# Designing a minibinder against a DUF3828 protein

A tyrosine stands out from a strand of the target, a DUF3828 domain-containing protein from Enterobacterales, offering both an aromatic face and a hydroxyl. Around it lie hydrophobic side chains, an acidic stretch leading into a loop, and a largely nonpolar N-terminal helical segment. All structures and binding effects described here come from computational prediction, not from experiment.

Target sequence: MSSQVQLKNEKILLALMLFTTLSFADSNVKGAETAALNFNKWYVGQLMQDKSPLTDYSALSKYVTSDTISALKKLYSGDSNDVDIPDVDMFIKAQDYENDWKQVSVISSDFDPVCTNVYISFGAKKEHVVADCMKDKAGIWKVSSVTLIK

Starting design, a 93-residue minibinder: EEFFSFLNSEEHFEAFILFILFLSENSDELSARERRRPFAEFIYLLSKSGASKEELEFYAEIFLDIFDGGGKYDVELLYDYDEDSYRVFFFPR

Predicted complex (target, then binder):
């Protein structure tokens, strides 16, 4: 193997070792998991009371980042020329819920460069799963976005 | 970070192999979540550097073959338009 290839590989390895060392810094995933769980229990509870939590921006601000609330306001304002209203609720990633979806559970969580992902299941069979992208701001964890997993 | 922007796809694979070797040598000191974190960041940075989805999926399959010996997890690569990058999601089977 040429010395140029070995020098390049050594630089890559050093960068990866420094990178992975910094990435091993611990963070408090329990805070993110608790916040995601509390939000989803509240949200589904609101839906089951025939309320409209998706557009209750004051109540949402307790659980959801301000950037995401601003995006919701633009989506549902009626002033946008080219916004397609999603077919499904962005927080539960479904058009409707089942009666047992108030049984909300944390499956797991992982760190990600953008946020802390918390995997949330709805229902006793745990067949509907989303990933809540949680962000910490001033010690308060809030939902930034939601991804349908299954 | 643009650490990988100066590398071609063969060099991305070499970086991946070195990364896997580093994690393997330290695996007894790391939880499964602690191993997944630097891999998620590796995928994110490679995607920002122009690696294709197919290349990233290949790396994710190898990562799971090595570090998820019980076959407990699936992996999904989903594009994040705000970040202009793929992100990796590990979820239980």
């Amino acid at each position: 193997m040429s010395s140029q290839v070995q020098l390049k590989n050594e630089k890559i390895l050093l960068a990866l070792m420094l990178f992975t060392t910094l990435s091993f810094a611990d963070s408090n995933v329990k805070g993110a998991e608790t916040a995601a769980l509390n939000f989803n229990k509240w949200y589904v509870g609101q839906l089951m009371q025939d309320k409209s939590p998706l557009t209750d921006y004051s109540a949402l601000s307790k659980y959801v980042t301000s950037d995401t609330i601003s995006a919701l306001k633009k989506l549902y304002s009626g002033d946008s020329n080219d916004v397609d209203i999603p077919d499904v609720d962005m927080f539960i990633k479904a058009q409707d819920y089942e009666n047992d979806w108030k049984q909300v559970s944390v499956i797991s969580s992982d760190f990600d460069p953008v946020c802390t992902n918390v995997y949330i299941s709805f229902g006793a069979k745990k067949e509907h799963v989303v990933a809540d992208c949680m962000k910490d701001k001033a010690g308060i964890w809030k939902v930034s976005s939601v991804t349908l997993i299954k | 970070e643009e650490f990988f922007s100066f590398l071609n796809s063969e060099e991305h694979f070499e970086a991946f192999i070195l990364f896997i070797l580093f994690l393997s040598e330290n695996s007894d000191e790391l939880s499964a979540r602690e191993r997944r974190r630097p891999f998620a960041e590796f995928i994110y940075l490679l995607s920002k550097s122009g690696a294709s989805k197919e290349e990233l999926e290949f790396y994710a399959e190898i990562f799971l073959d090595i570090f998820d010996g019980g076959g407990k997890y699936d992996v999904e690569l989903l594009y994040d338009y705000d970040e202009d990058s793929y992100r990796v999601f590990f979820f239980p089977r």

The binder's first helix lies along the target's N-terminal segment, its second helix crosses target residues S109 to P113, and its second strand runs past the tyrosine, Y119. Each mutant is built on and compared with the baseline, the best design so far.

## F89H

F89H is predicted to stabilize the complex and becomes the baseline. In the binder's second strand, F89 rests against target N117, Y119, A131 and I149. Histidine keeps only Y119 and I149 but adds a hydrogen bond to Y119, while binder F90 loses its backbone hydrogen bond to that tyrosine and binder F91 loses touch with it. A ring that can also hydrogen-bond may suit this partly polar spot, even though it covers less surface.

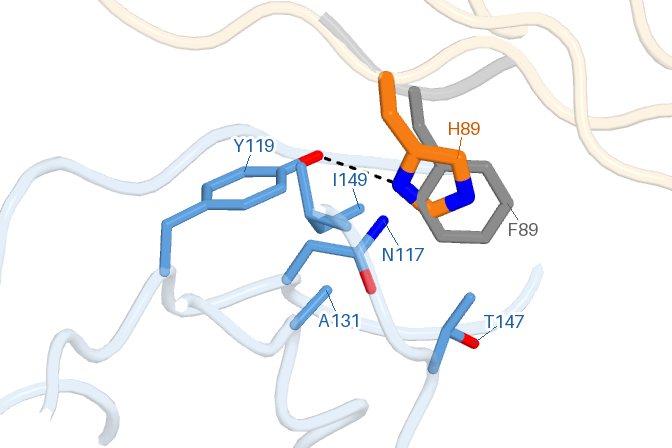
F89H beside target N117, Y119, A131, T147 and I149, with the old side chain gray, the new one orange and target residues blue. Throughout, dashed lines are the polar contacts of just the one model drawn; the text goes by what most predictions agree on, which may be fewer bonds.

## F6E/L30M/R37N

With F6E/L30M/R37N, predicted binding is reduced, and the baseline stands. In the binder's second helix, R37 hydrogen-bonds to the backbone of target S23 and A25; the shorter asparagine bonds to the backbone of target F111 instead. M30 gives up the loop leucine's contact with target F24, and E6 only grazes target K11. Any of these substitutions could be responsible.

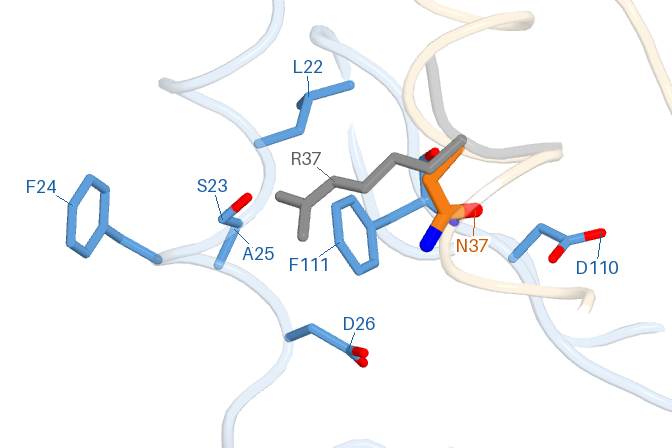
R37N with target L22 through D26, D110 and F111.

## L45T

L45T leaves predicted binding essentially unchanged and is not kept. Leucine in the binder's second helix leans on target F19, which the smaller, more polar threonine scarcely reaches. Binder L30 also leaves target F24, so neither hydrophobic contact seems decisive here.

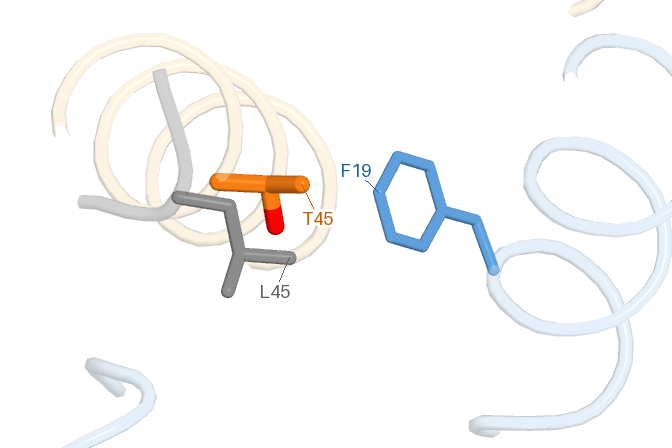
L45T next to target F19.

## E11L/R33K/E83L

The calculation strongly disfavors E11L/R33K/E83L, and the mutant is dropped. Leucine at position 11, in the binder's first helix, loses the salt bridge to target K8 and finds no replacement. K33, in the second helix, preserves arginine's hydrogen bonds to target S109 and contact with F111, but not with V29. L83, in a loop, meets target V114 as glutamate did. The lost charge pair is a plausible cause, though it is not tested alone.

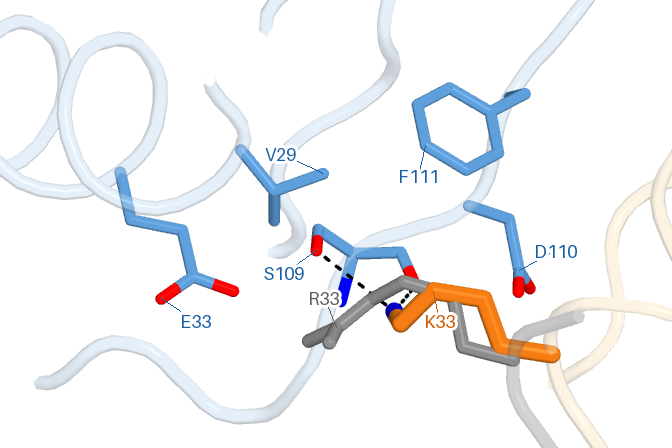
R33K among target V29, E33, S109, D110 and F111.

## F3A

Predicted binding holds about level with F3A, which is not retained. Trimming this ring from the binder's N-terminal loop removes a contact with target A15. That contact apparently contributes little, as might be expected near a chain end.

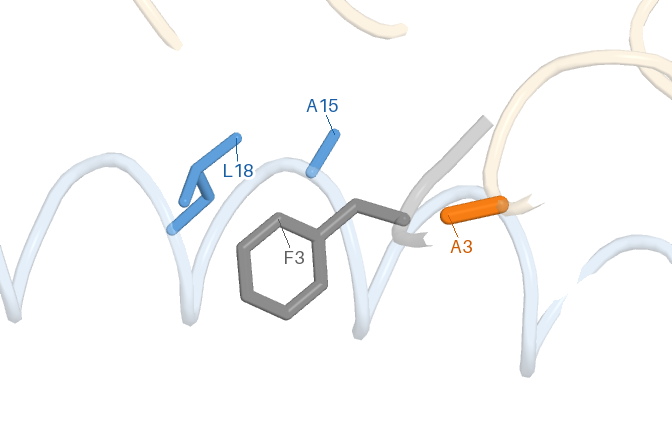
F3A near target A15 and L18.

## F6H

F6H is predicted to destabilize the complex and is set aside. Neither side chain makes a steady target contact, so direct interactions do not explain the result. Elsewhere, binder F3, E11 and P38 lose close contact with target A15, K8 and S23, respectively. A more polar residue may alter how the binder's N-terminal loop settles.

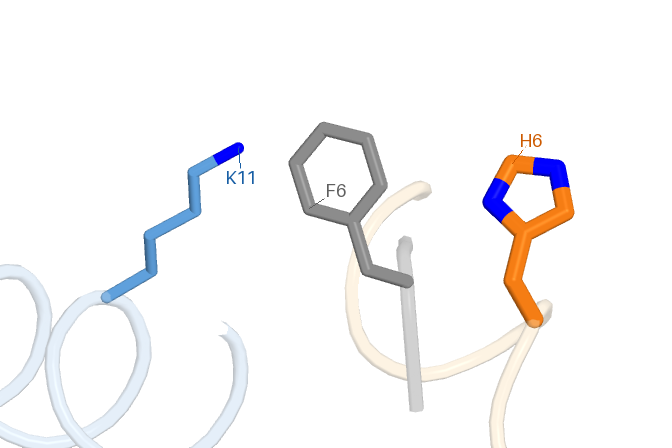
F6H near target K11.

## R87K

R87K reduces predicted binding, so arginine stays. From the binder's second strand, R87 forms a salt bridge with target D112 and lies against V114. Lysine keeps the bridge but loses V114, and binder E41 and Y44 lose their contacts with target P113 and V114. Charge alone seems insufficient: arginine's reach and broad, flat end may help seat this target loop.

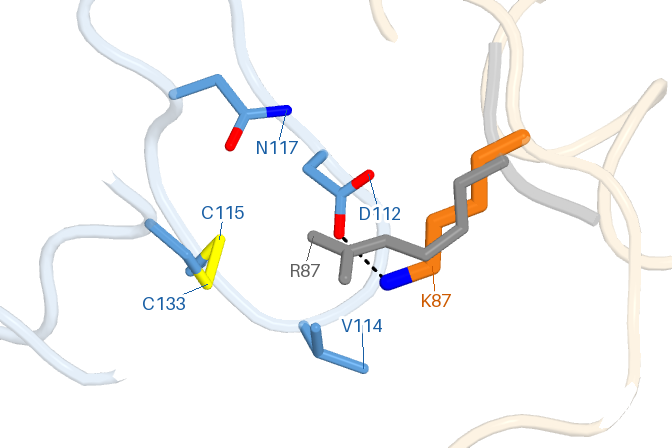
R87K with target D112, V114, C115, N117 and C133.

## E41A/F42L/E76Y

The calculation favors E41A/F42L/E76Y, which becomes the new baseline. In the binder's second helix, alanine gives up E41's hydrogen bond to target S23, keeps P113 and adds F19. Position 42 has no steady target contact before or after. In the first strand, Y76 reaches target I149, which glutamate did not. Binder A40 also meets target D112, and binder F91 regains Y119. Removing acidic groups near nonpolar surface is a reasonable explanation, but the credit belongs to the set.

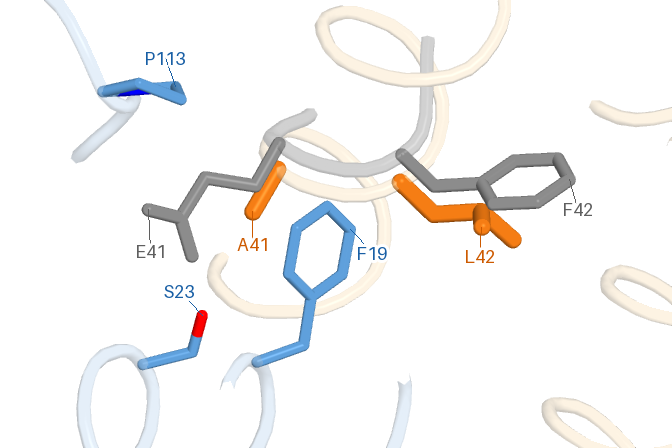
E41A and F42L with target F19, S23 and P113.

## A15L/D84G/H89F

A15L/D84G/H89F is disfavored by the calculation and discarded. The binder shifts its pose, and position 15 in its first helix goes from skimming target I12 to skimming E10 and L14. Position 84 stays clear of the target. F89 trades the side-chain hydrogen bond to target Y119 for wider contact, including N117, A131 and T147, and binder F90 recovers its backbone bond to Y119. More contact does not guarantee a better prediction, although the shift makes the cause hard to assign.

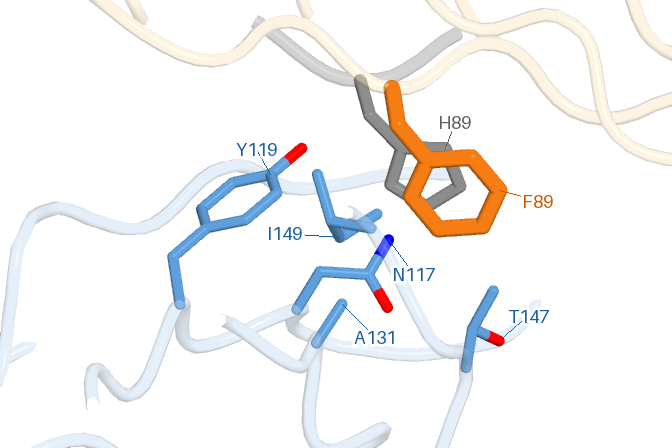
H89F with target N117, Y119, A131, T147 and I149.

## R37A/P38L/F91L

Predicted binding improves with R37A/P38L/F91L, and all three substitutions carry forward. In the binder's second helix, A37 keeps target F111 and exchanges S23 for F24, while L38 reaches target T20, where proline had no steady partner. In the second strand, L91 retains phenylalanine's contacts with target I107, Y119, V129 and K150. Binder L42 and L78 gain target L16 and I149, though binder R33 loses a salt bridge to target E33. A small residue beside the aromatic rings and a more regular helix without proline could both help, but neither effect is isolated.

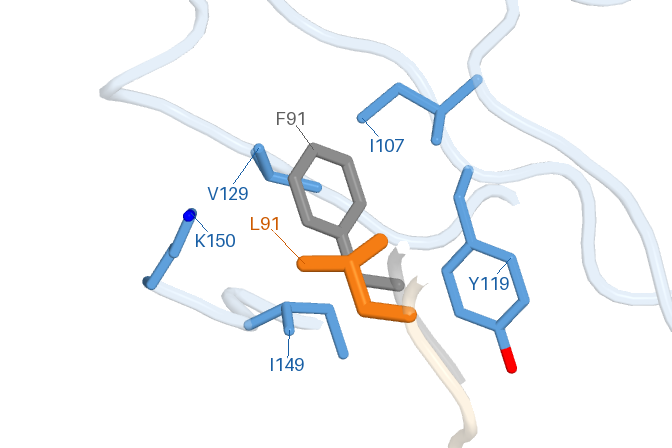
F91L among target I107, Y119, V129, I149 and K150.

## F6L

F6L makes no appreciable difference to predicted binding and is not adopted. In this baseline, binder F6 lies against target K8; leucine only brushes it, and binder L7 loses target I12. Set beside the histidine result, this suggests that nonpolar character matters more here than a ring.

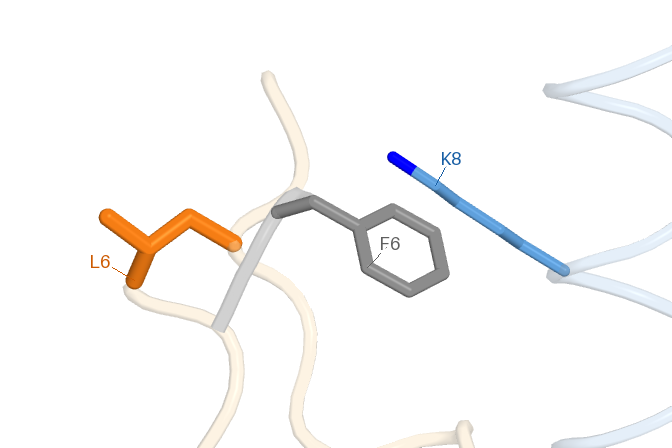
F6L beside target K8.

## F4H/E14L/L42I

The calculation is roughly indifferent to F4H/E14L/L42I, so the baseline remains. The pose shifts. In the binder's N-terminal loop, H4 loses phenylalanine's contacts with target I12 and A15 and just reaches S2. Binder L14 meets target L7, and binder I42 moves from target L16 to L14 and M17. The salt bridge from binder E11 to target K8 disappears too. The target's nonpolar segment seems to allow alternative arrangements, and that bridge is not essential in all of them.

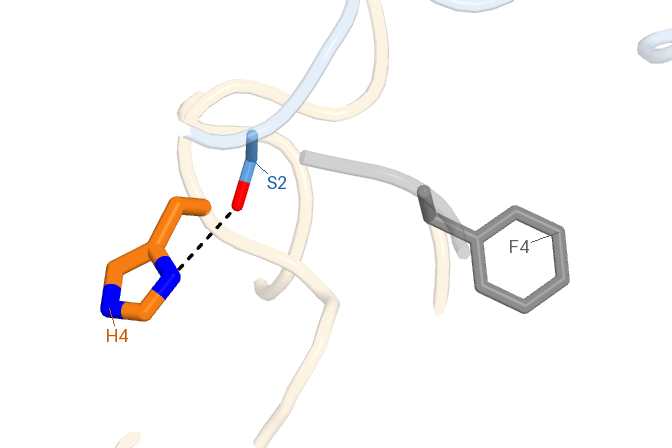
F4H near target S2, with the old binder laid onto the new pose.

## A41I

With A41I, predicted binding is about the same, and alanine stays. Both residues contact target P113 from the binder's second helix, while the neighboring binder L42 loses target L16. There is apparently room for a branched side chain, but no benefit from it.

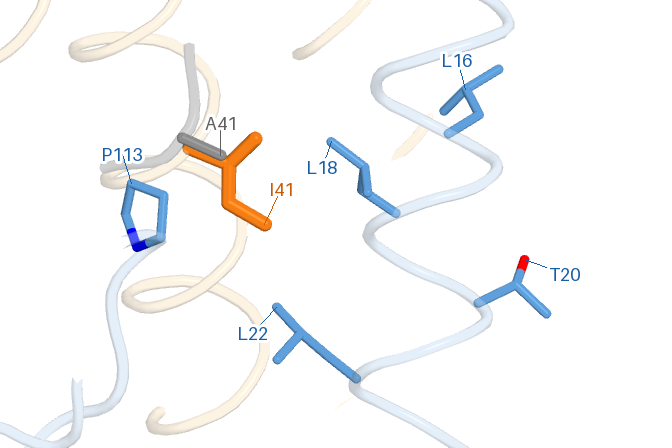
A41I with target L16, L18, T20, L22 and P113.

## S5P/S27E/H89F

S5P/S27E/H89F is neither favored nor disfavored, and is not kept. Binder P5 lightly touches target K8, and position 27 in the first helix remains out of contact. F89 again replaces the side-chain hydrogen bond to target Y119 with broader contact, as binder F90 bonds to Y119 and binder R87 to target N117. Histidine's earlier advantage may therefore depend on context, or be masked by the accompanying substitutions.

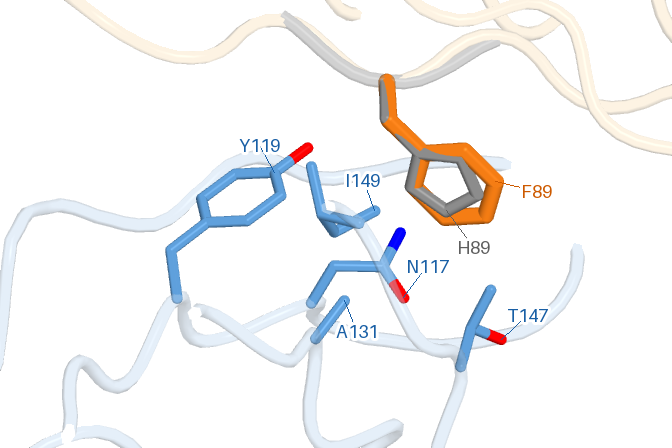
H89F with target N117, Y119, A131, T147 and I149.

## L42F/F58E/G69P

Predicted binding shows no clear change with L42F/F58E/G69P, and the baseline is retained. Binder F42 meets target L16 just as leucine does, suggesting that either hydrophobic shape serves. Position 58 in the binder's third helix and position 69 in a loop have no steady target contact in either form.

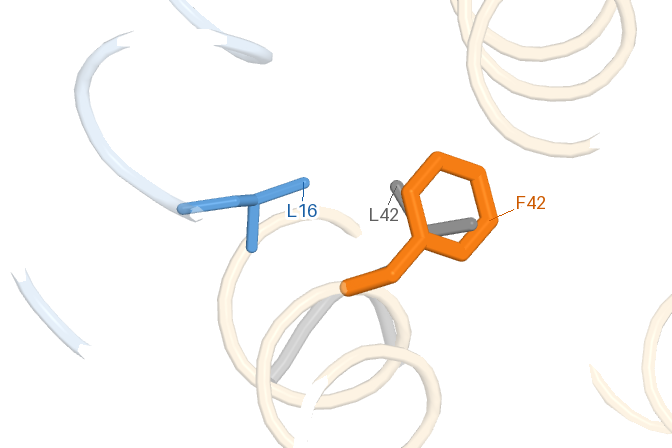
L42F against target L16.

## L7Q/A40V/L78A

L7Q/A40V/L78A comes out level with the baseline in the calculation and is not carried forward. Binder Q7 loses target I12, V40 keeps alanine's contact with target D112, and A78 in the first strand withdraws from target I149. Binder L91 picks up I149 and binder Y76 gains target K150, so neighbors may compensate for the smaller side chain.

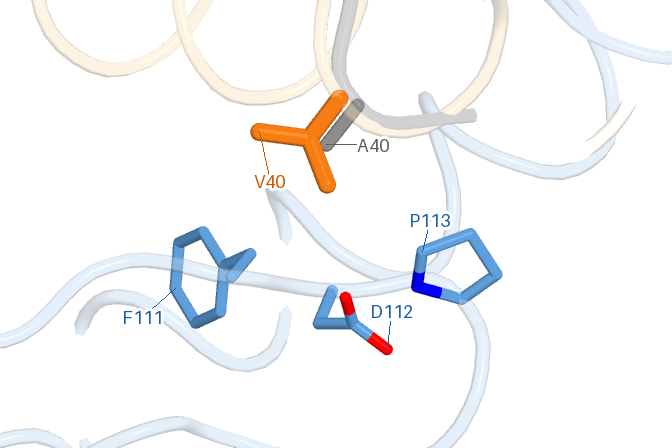
A40V beside target F111, D112 and P113.

## F6L/R33M/L42F

For F6L/R33M/L42F, predicted binding is practically unchanged, and the baseline stays. Binder L6 leaves target K8, while binder F42 keeps target L16. Methionine at position 33 preserves arginine's contacts with target V29 and F111 but loses the hydrogen bonds to S109. Those bonds appear dispensable in this combination, perhaps because a long nonpolar chain supplies what the spot needs.

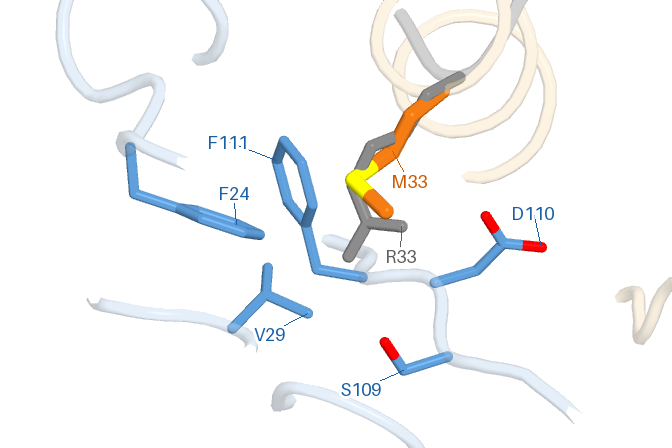
R33M among target F24, V29, S109, D110 and F111.

## The resulting design

The best design overall combines F89H, E41A/F42L/E76Y and R37A/P38L/F91L. Its predicted binding is greatly improved over the start, and its interface is modelled with confidence.

Final sequence: EEFFSFLNSEEHFEAFILFILFLSENSDELSARERRALFAALIYLLSKSGASKEELEFYAEIFLDIFDGGGKYDVYLLYDYDEDSYRVHFLPR

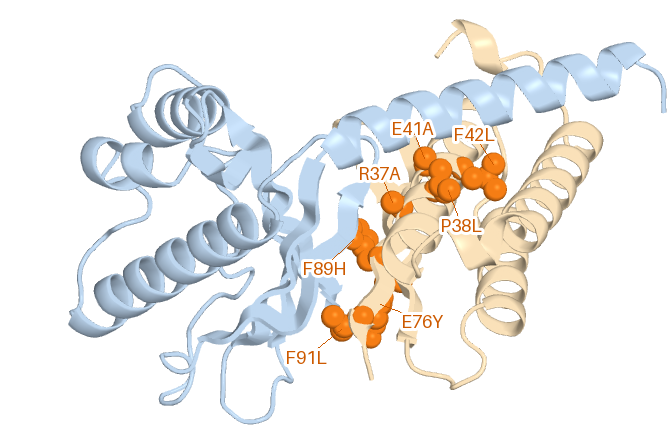
The whole final complex, with the target pale blue, the binder pale orange and side chains that differ from the start as orange spheres.

## What this target wants from a binder

The clearest evidence concerns the binder's second strand. The predictions favor arginine over lysine at 87, spanning target D112 and V114, and histidine at 89, hydrogen-bonded to target Y119, although phenylalanine is tolerated in one later combination. Binder Y76, L78 and L91 cover the adjoining target surface around I149, I107 and V129.

Along the second helix, the favored pattern is alanine at 37 and 41, facing target F24, F111 and P113, with leucine at 38 and 42 facing target T20 and L16. These substitutions arrive in groups, so their individual worth is uncertain, and extra bulk at 41 or 42 brings no predicted gain. Position 33 accepts arginine or methionine against target V29 and F111.

Near the binder's N-terminus, the predictions favor a nonpolar residue at 6, and keeping E11 opposite target K8 is prudent, though its role is never isolated. They argue against histidine at 6, lysine at 87 and, most strongly, the combination E11L/R33K/E83L. Binder positions 3 and 45 tolerate smaller side chains with little predicted cost.